# A nanobody against a PRD domain: reading an interface one change at a time

Let's start with Q76, a glutamine on a helix of our target. It is polar, yet it has apolar neighbors, and in the starting design three binder residues meet it: D33 from CDR1, and L52 and I53 from CDR2. So what does a site like this ask of a binder?

The target is a PRD domain-containing protein from Propionispira, perhaps shown here as a single domain. The binder is a nanobody, and both chains are numbered sequentially. Everything here is computed, not measured: models generate the complexes, and predictions made from those structures rank the designs.

Target sequence: MKTKVLQQILRDASLDAEGNVLLKKTLDDIEEILIDTRNCIPDERYLAVGHHMAEVIKRAQRGEVLAKIDQDTEDQIEGSYKEKSRNILTSLKSLGDTTTSSSEIILLAIHLQCASNGF

Starting nanobody: QVQLVESGGGLVQAGGSLRLSCAASGSIYFVLDMGWYRQAPGKQRELVAAILIIGKIKYADSVKGRFTISRDNAKNTVYLQMNSLKPGDTAVYYCNLLVLEFSGLESYWGQGTQVTVSS

The two are predicted to dock like this:
């Protein structure tokens, strides 16, 4: 991930110190996943995934719960991306149990799948 | 926010053709699903055609072989080519987009465009 992209994500997120540490860690993990997919990934996709992770952290810090994702939408997401999403979100469980809810897993998996497949 | 504007509706004789367009305006991060629905007077809104995240296309049985859904990748625009129109196709046609946003999935609907097929 380009340093400029990371700095833009951090500026936009406006997280506290704990949040910034967690955001950087999860973005490192996401970058490893995205590099493995052999896709050319535009900066806009890294920015979008990073902004999403900032929202995950904010929701967890606030105790907020996402609405349920429709089954038809969930069914379009490959299990491999759900597993990668679950692994990333598990690293955030210090912020509470909401980080590994079904909706959080599915939504991050959508971001990962779209970024990996050039959507 | 996102606004959808349908166009291309009107009055046409049976056997004729129309092409509907749905242009999305506003700040759009990523469109997952695109679809056309229709509602005839006194009836429930029904799916006509949809393009799903993975590119899979669905059609209602009543329009298969006559209607073609397509998208413009650059413009967040979805089209419905309607050929061999029948009086039973008379309805208000609605565009629907499922949009991936940072905080979740959002569903947007157009205001509708009237299609009237005369015998």
């Amino acid at each position: 991930m380009k340093t400029k992209v990371l700095q833009q994500i951090l500026r936009d997120a406006s997280l506290d110190a704990e949040g910034n540490v967690l955001l950087k860690k999860t973005l490192d993990d996401i970058e490893e996943i995205l590099i493995d997919t052999r896709n050319c990934i535009p900066d806009e996709r890294y920015l979008a995934v990073g902004h999403h992770m900032a929202e995950v952290i904010k929701r967890a810090q606030r105790g907020e719960v996402l609405a349920k994702i429709d089954q038809d939408t969930e069914d379009q997401i490959e299990g491999s991306y759900k597993e990668k999403s679950r692994n990333i979100l598990t690293s955030l469980k210090s912020l509470g149990d909401t980080t590994t809810s079904s909706s959080e897993i599915i939504l991050l998996a959508i971001h990962l799948q779209c970024a990996s497949n050039g959507f | 926010q996102v606004q959808l504007v349908e166009s291309g509706g009107g009055l046409v004789q049976a056997g004729g053709s129309l092409r509907l367009s749905c242009a999305a305006s506003g700040s759009i991060y990523f469109v997952l699903d695109m679809g056309w629905y229709r509602q005839a007077p006194g009836k429930q809104r029904e799916l006509v055609a949809a393009i799903l995240i993975i590119g899979k296309i669905k059609y209602a049985d009543s329009v298969k072989g006559r209607f073609t859904i397509s998208r413009d990748n650059a413009k967040n625009t979805v089209y419905l080519q309607m050929n061999s129109l029948k009086p039973g196709d008379t309805a208000v046609y609605y565009c629907n987009l499922l949009v991936l946003e940072f905080s979740g999935l959002e569903s947007y609907w157009g205001q509708g465009t009237q299609v009237t097929v005369s015998s």

Around Q76, the binder's F30 packs against target residues R45, C114 and F119, while CDR3 brings L100, F102 and L105 to the neighboring surface. This is our first working design.

## Trial 1: F102D, S103G and G104R

All three changes sit in CDR3. F102 packs on A48 and H51 of the target, and its backbone hydrogen-bonds to H52. S103 lies near R59 and L66, and G104 just reaches L107.

Summary for this trio: a predicted setback. The working design stays. The model settles on no reliable placement for the new loop, so there are no new contacts to read. Trading an aromatic ring for a charged aspartate may contribute, but the three changes aren't separated.

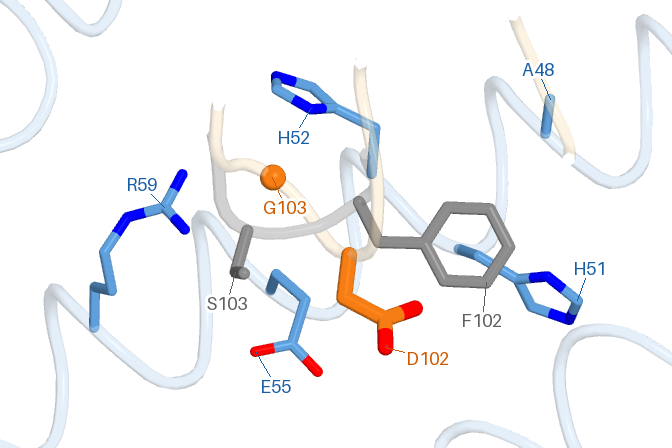
Close-up of F102D and S103G, with the old side chains gray, the new ones orange and target residues including A48, H51, H52 and R59 blue. In every panel, a dashed line is a polar contact in that particular model; the text goes by what most predictions agree on, which may be fewer bonds.

## Trial 2: G55D

Now a single change in CDR2. G55 has no lasting contact with the target.

If G55D goes ahead, the working design is predicted to be matched, not beaten, so we keep what we have. D55 only brushes F119. With so little touched before or after, a small effect is unsurprising.

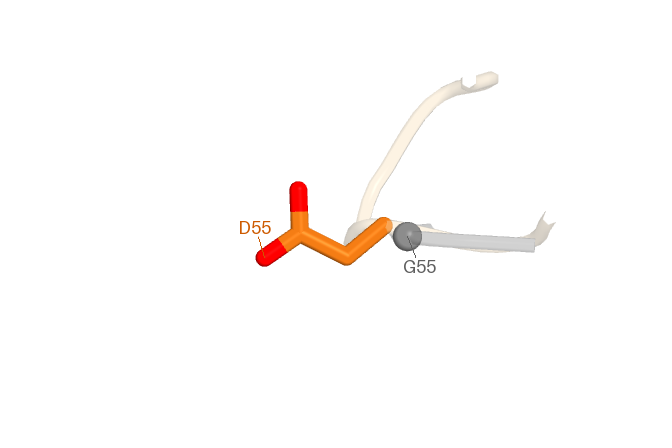
Close-up of G55D, where no target residue is close enough to be drawn.

## Trial 3: I54L, G55D and L100I

G55D returns, with two companions. I54 in CDR2 lightly touches Q76 and Q113, and L100 in CDR3 packs on I110 and H111.

With these three introduced, the predicted affinity of the binder rises, and the trio joins the working design. L54 now packs on N117 and F119, D55 packs on F119, and I100 packs on L107 and I110. The whole pose shifts, too: F102 moves from H51 to E55, and its backbone now bonds to R59. Better apolar packing by L54 may help, though nothing here isolates it.

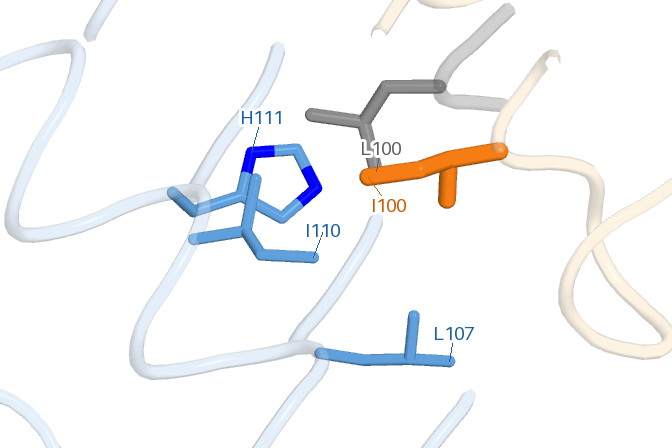
Close-up of L100I, with target residues L107, I110 and H111.

## Trial 4: D55E, L98I and L105F

D55 packs on F119. In CDR3, L98 sits lightly against T73, and L105 packs on I69 and L107.

With this set in place, the binder appears to underperform the working design by a wide margin, as predicted. We carry nothing forward. The modelled interface is too uncertain to give new contacts. Phenylalanine is bulkier than leucine, so crowding at 105 is one possibility, but any of the three could be responsible.

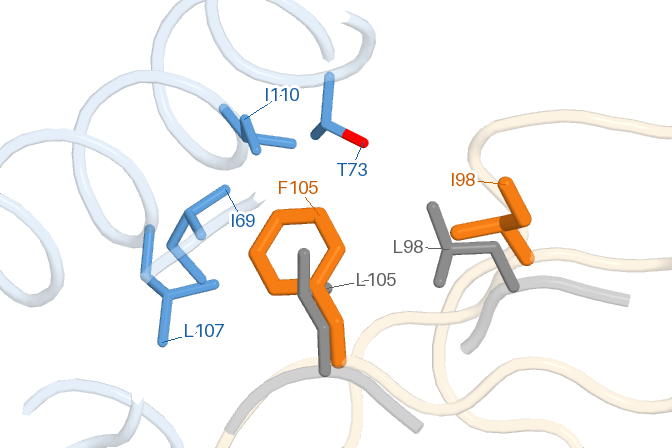
Close-up of L105F and L98I, with target residues I69, T73, L107 and I110.

## Trial 5: D33T

Back to Q76. D33 in CDR1 hydrogen-bonds to it, and this change replaces the charged side chain with a smaller, neutral one.

D33T within the binding region is predicted to favor binding to the target, and it becomes part of the working design. Yet T33 makes only slight contact with Q76, and the hydrogen bond is gone. L54 gains packing on C114, while some contacts of Y29, F30 and I100 disappear. The contact list doesn't explain the gain; perhaps relieving a charge of its need for water matters more than the lost bond.

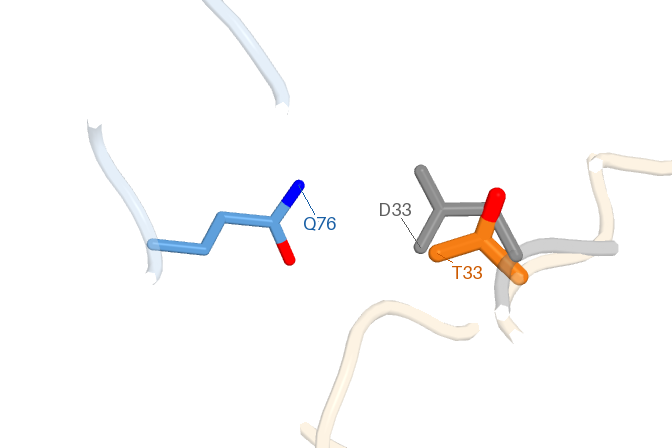
Close-up of D33T beside target residue Q76.

## Trial 6: Y29F, L52I and L54Q

Y29 in CDR1 sits loosely by A48 and H51. In CDR2, L52 packs on Q76, and L54 packs on Q113, C114, N117 and F119.

Summary for these changes: a large predicted setback, and the working design stands. No dependable arrangement emerges for the new side chains. L54Q puts a polar group where an apolar one was packing, a plausible cost, but the trial can't assign blame.

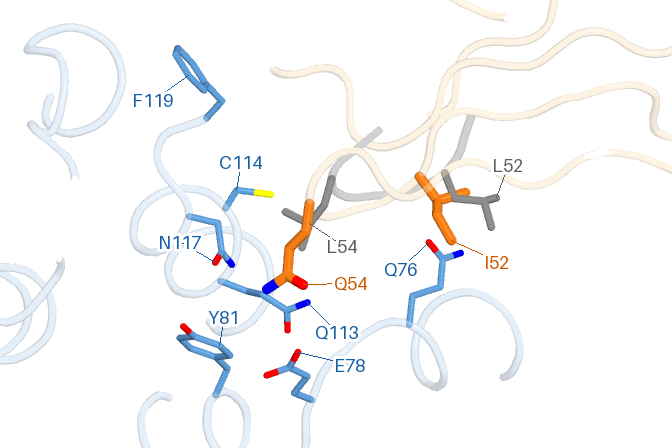
Close-up of L54Q and L52I, with target residues including Q76, Q113, C114, N117 and F119.

## Trial 7: I100N, F102N and G104V

We return to CDR3. I100 packs on H111; F102 packs on E55, with its backbone bonded to R59; G104 grazes L66 and L107.

If this trio goes ahead, the working design is predicted to remain the better binder of the target. It does stay. N100 hydrogen-bonds to H111, and S103 picks up a bond to H52, but N102 hardly meets E55 and V104 finds no lasting partner. The new polar contacts may not repay the apolar surface given up at 100 and 102.

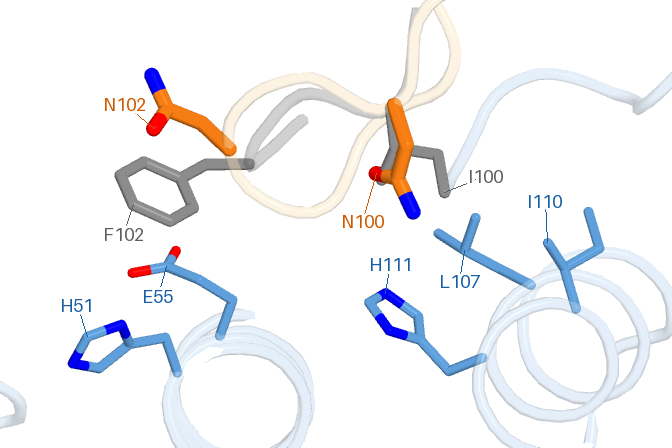
Close-up of I100N and F102N, with target residues including H51, E55, L107 and H111.

## Trial 8: I53L

This is a subtle one: the same atoms, branched differently. I53 in CDR2 packs on Q76 and bonds to it through its backbone.

With I53L introduced, the predicted affinity falls, and we keep isoleucine. L53 makes the very same listed contacts, so they don't explain the loss. The different side-chain shape may fit less well.

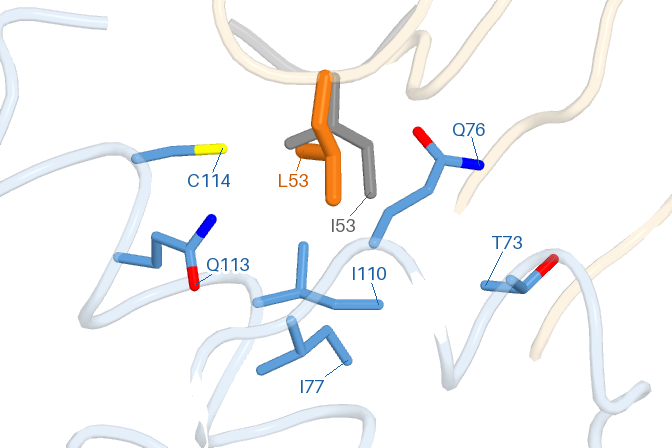
Close-up of I53L, with target residues including T73, Q76, I77 and I110.

## Trial 9: I100Y

I100 packs on H111, and this change offers a large aromatic ring instead.

With I100Y in place, the binder appears to fall far behind the working design, by prediction. Isoleucine stays. The model gives no trustworthy position for Y100, so we can only infer that the larger side chain may not fit.

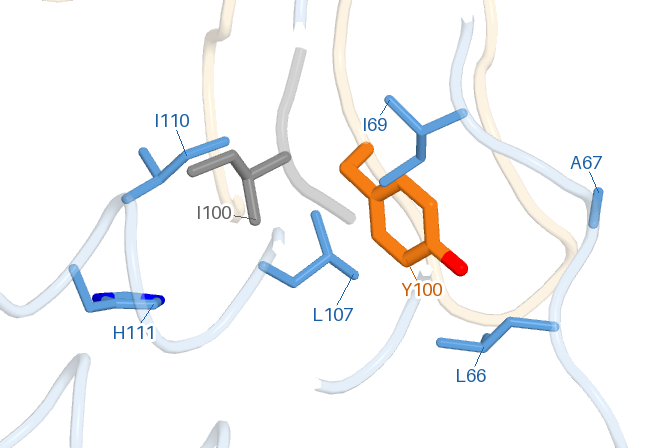
Close-up of I100Y, with target residues including L66, L107, I110 and H111.

## Trial 10: G104R

G104 makes only light contact with L66 and L107. We have seen arginine here before, in company; now it comes alone.

G104R within the binding region is predicted to favor binding to the target, so R104 enters the working design. It forms a salt bridge with E64 and packs on L66. Next door, S103 takes up bonds to H52 and R59 and packs on E55, while F102 gives up its contacts there. Opposite charges meeting at E64 offer a natural explanation.

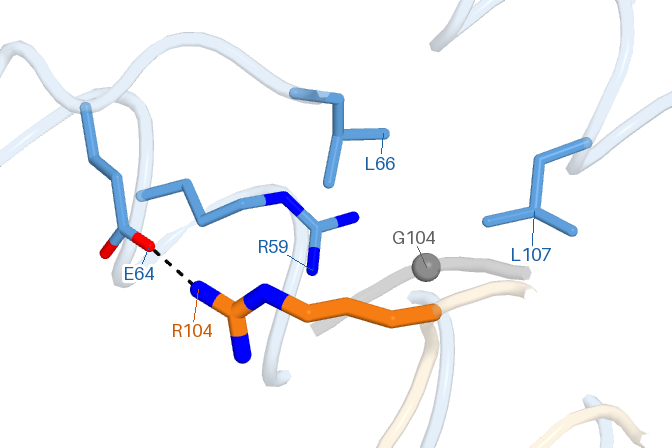
Close-up of G104R, with target residues R59, E64, L66 and L107.

## Trial 11: T33Q, I53D and D55V

T33 lightly touches Q76, I53 packs on and bonds to Q76, and D55 packs on F119.

Summary for this combination: a large predicted setback, leaving the working design unchanged. The new contacts can't be read with confidence. I53D places a charge where an apolar side chain was packing, which may hurt, but the changes arrive together.

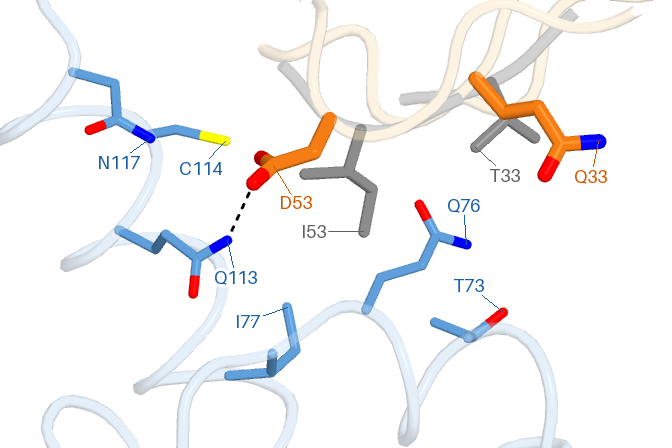
Close-up of I53D and T33Q, with target residues including T73, Q76, I77 and Q113.

## Trial 12: S103N

S103 is busy: it hydrogen-bonds to H52 and R59, packs on E55, and adds a backbone bond to R59.

If S103N goes ahead, the working design is predicted to be much the better binder of the target. Serine stays. N103 keeps only the packing on E55, and R104 loses its salt bridge with E64. The larger side chain may disturb this stretch of the loop.

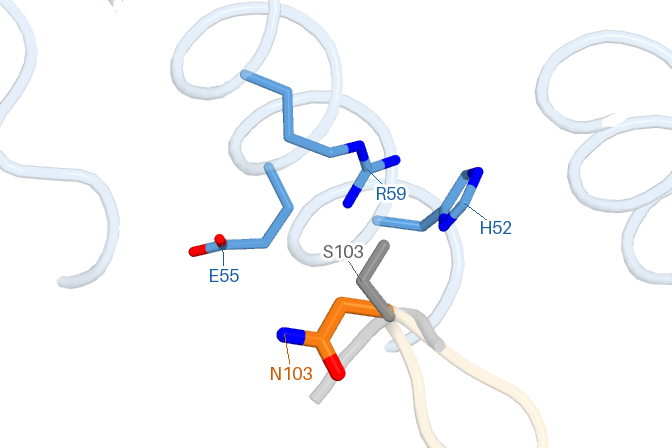
Close-up of S103N, with target residues H52, E55 and R59.

## Trial 13: S103G

Same position, opposite direction: now the side chain is removed, with all its bonds and packing at stake.

With S103G introduced, predicted affinity holds about steady, and the working design keeps its serine. G103 retains the backbone bond to R59. That bond, which asparagine loses, may matter more than the serine side chain's own contacts.

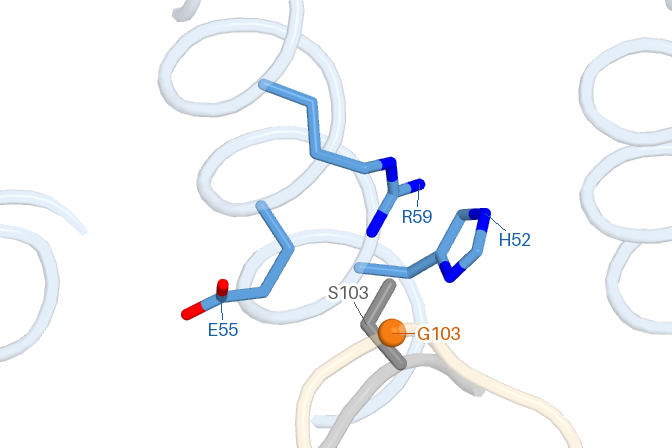
Close-up of S103G, with target residues H52, E55 and R59.

## Trial 14: F30L, I53L and S103G

Two familiar changes join a new one. F30 in CDR1 packs on R45 and C114; I53 and S103 hold the contacts we've already met.

With all three in place, the binder appears to underperform the working design, again a prediction. We move on without them. L30 packs on H111 instead, L53 adds I110 to its Q76 contacts, and G103 keeps its backbone bond. I53L was unfavorable alone in an earlier working design, so it may contribute here; F30L remains untested by itself.

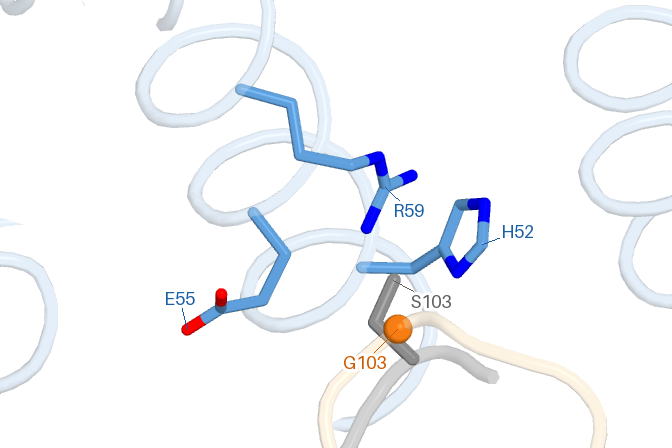
Close-up of S103G in this combination, with target residues H52, E55 and R59.

## Trial 15: L54Y

L54 packs on Q113, C114, N117 and F119. Tyrosine brings a ring and a hydroxyl.

L54Y within the binding region is predicted to disfavor binding to the target strongly, so leucine remains. Y54 actually gains hydrogen bonds to Q113 and N117 and still packs on F119, though C114 drops out. Those contacts alone don't predict a large loss; the added bulk may carry a cost they don't show.

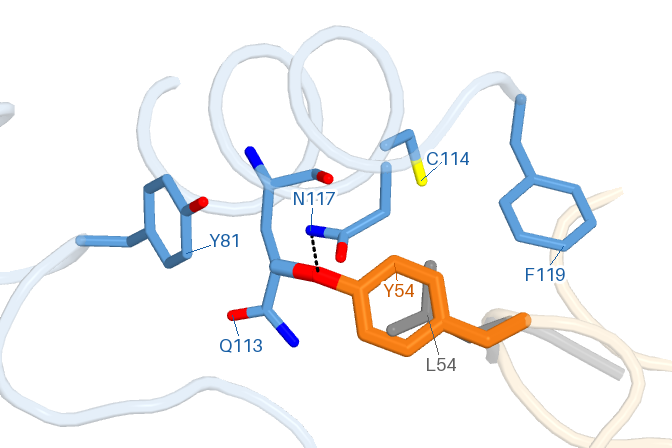
Close-up of L54Y, with target residues including Q113, C114, N117 and F119.

## Trial 16: D55Y

Next door, D55 packs on F119, and a tyrosine could offer it ring against ring.

Summary for D55Y: a large predicted setback, and aspartate stays. Y55 does pack on F119, but L54 loses C114. The bulky ring may disturb its neighbor.

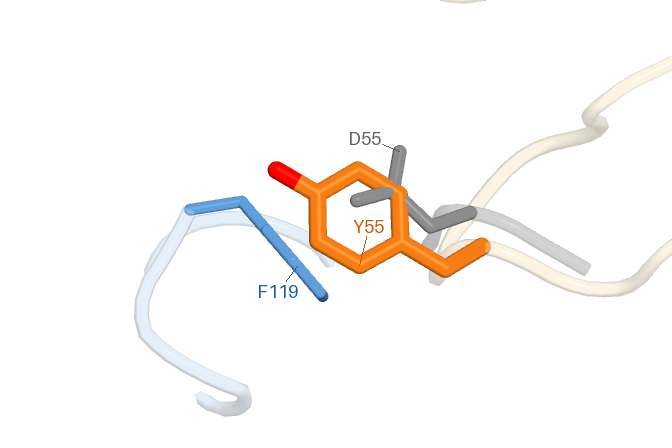
Close-up of D55Y beside target residue F119.

## The design we end with

That was the last trial. The overall best is the working design from trial 10, carrying D33T, I54L, G55D, L100I and R104 in place of G104. It is predicted to be far better than the start, with a confidently modelled interface.

Final nanobody: QVQLVESGGGLVQAGGSLRLSCAASGSIYFVLTMGWYRQAPGKQRELVAAILILDKIKYADSVKGRFTISRDNAKNTVYLQMNSLKPGDTAVYYCNLLVIEFSRLESYWGQGTQVTVSS

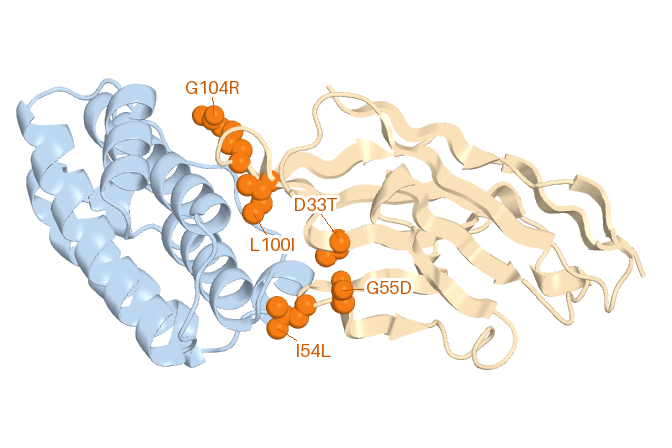
The whole final complex, target pale blue and binder pale orange, with the side chains that differ from the start as orange spheres.

## What this target wants from a binder

The predictions favor a compact apolar core with a few well-placed polar contacts. At the center, I53 packs on Q76 and bonds to it through its backbone; keep isoleucine, since even leucine looks worse. L52 also packs on Q76, but its replacement was tried only in company. At 33, a small neutral threonine is favored over aspartate, despite the lost hydrogen bond.

Toward F119 and the helix carrying Q113, C114 and N117, position 54 favors leucine; avoid tyrosine, and be wary of glutamine, which failed only within a group. Beside it, aspartate at 55 is acceptable, while tyrosine is strongly disfavored.

In CDR3, I100 suits the surface around L107 and H111, where tyrosine fares badly. L98 and L105 add apolar packing on T73, I69 and L107, though their alternatives were never isolated. At 103, serine or glycine will do, but asparagine won't. At 104, arginine is favored opposite E64, provided the rest of the loop supports it: the same change failed in trial 1's company.

The broader lesson is that a new contact is not automatically a gain. Y54 and Y55 both touch the target, and both are predicted to cost far more than they bring.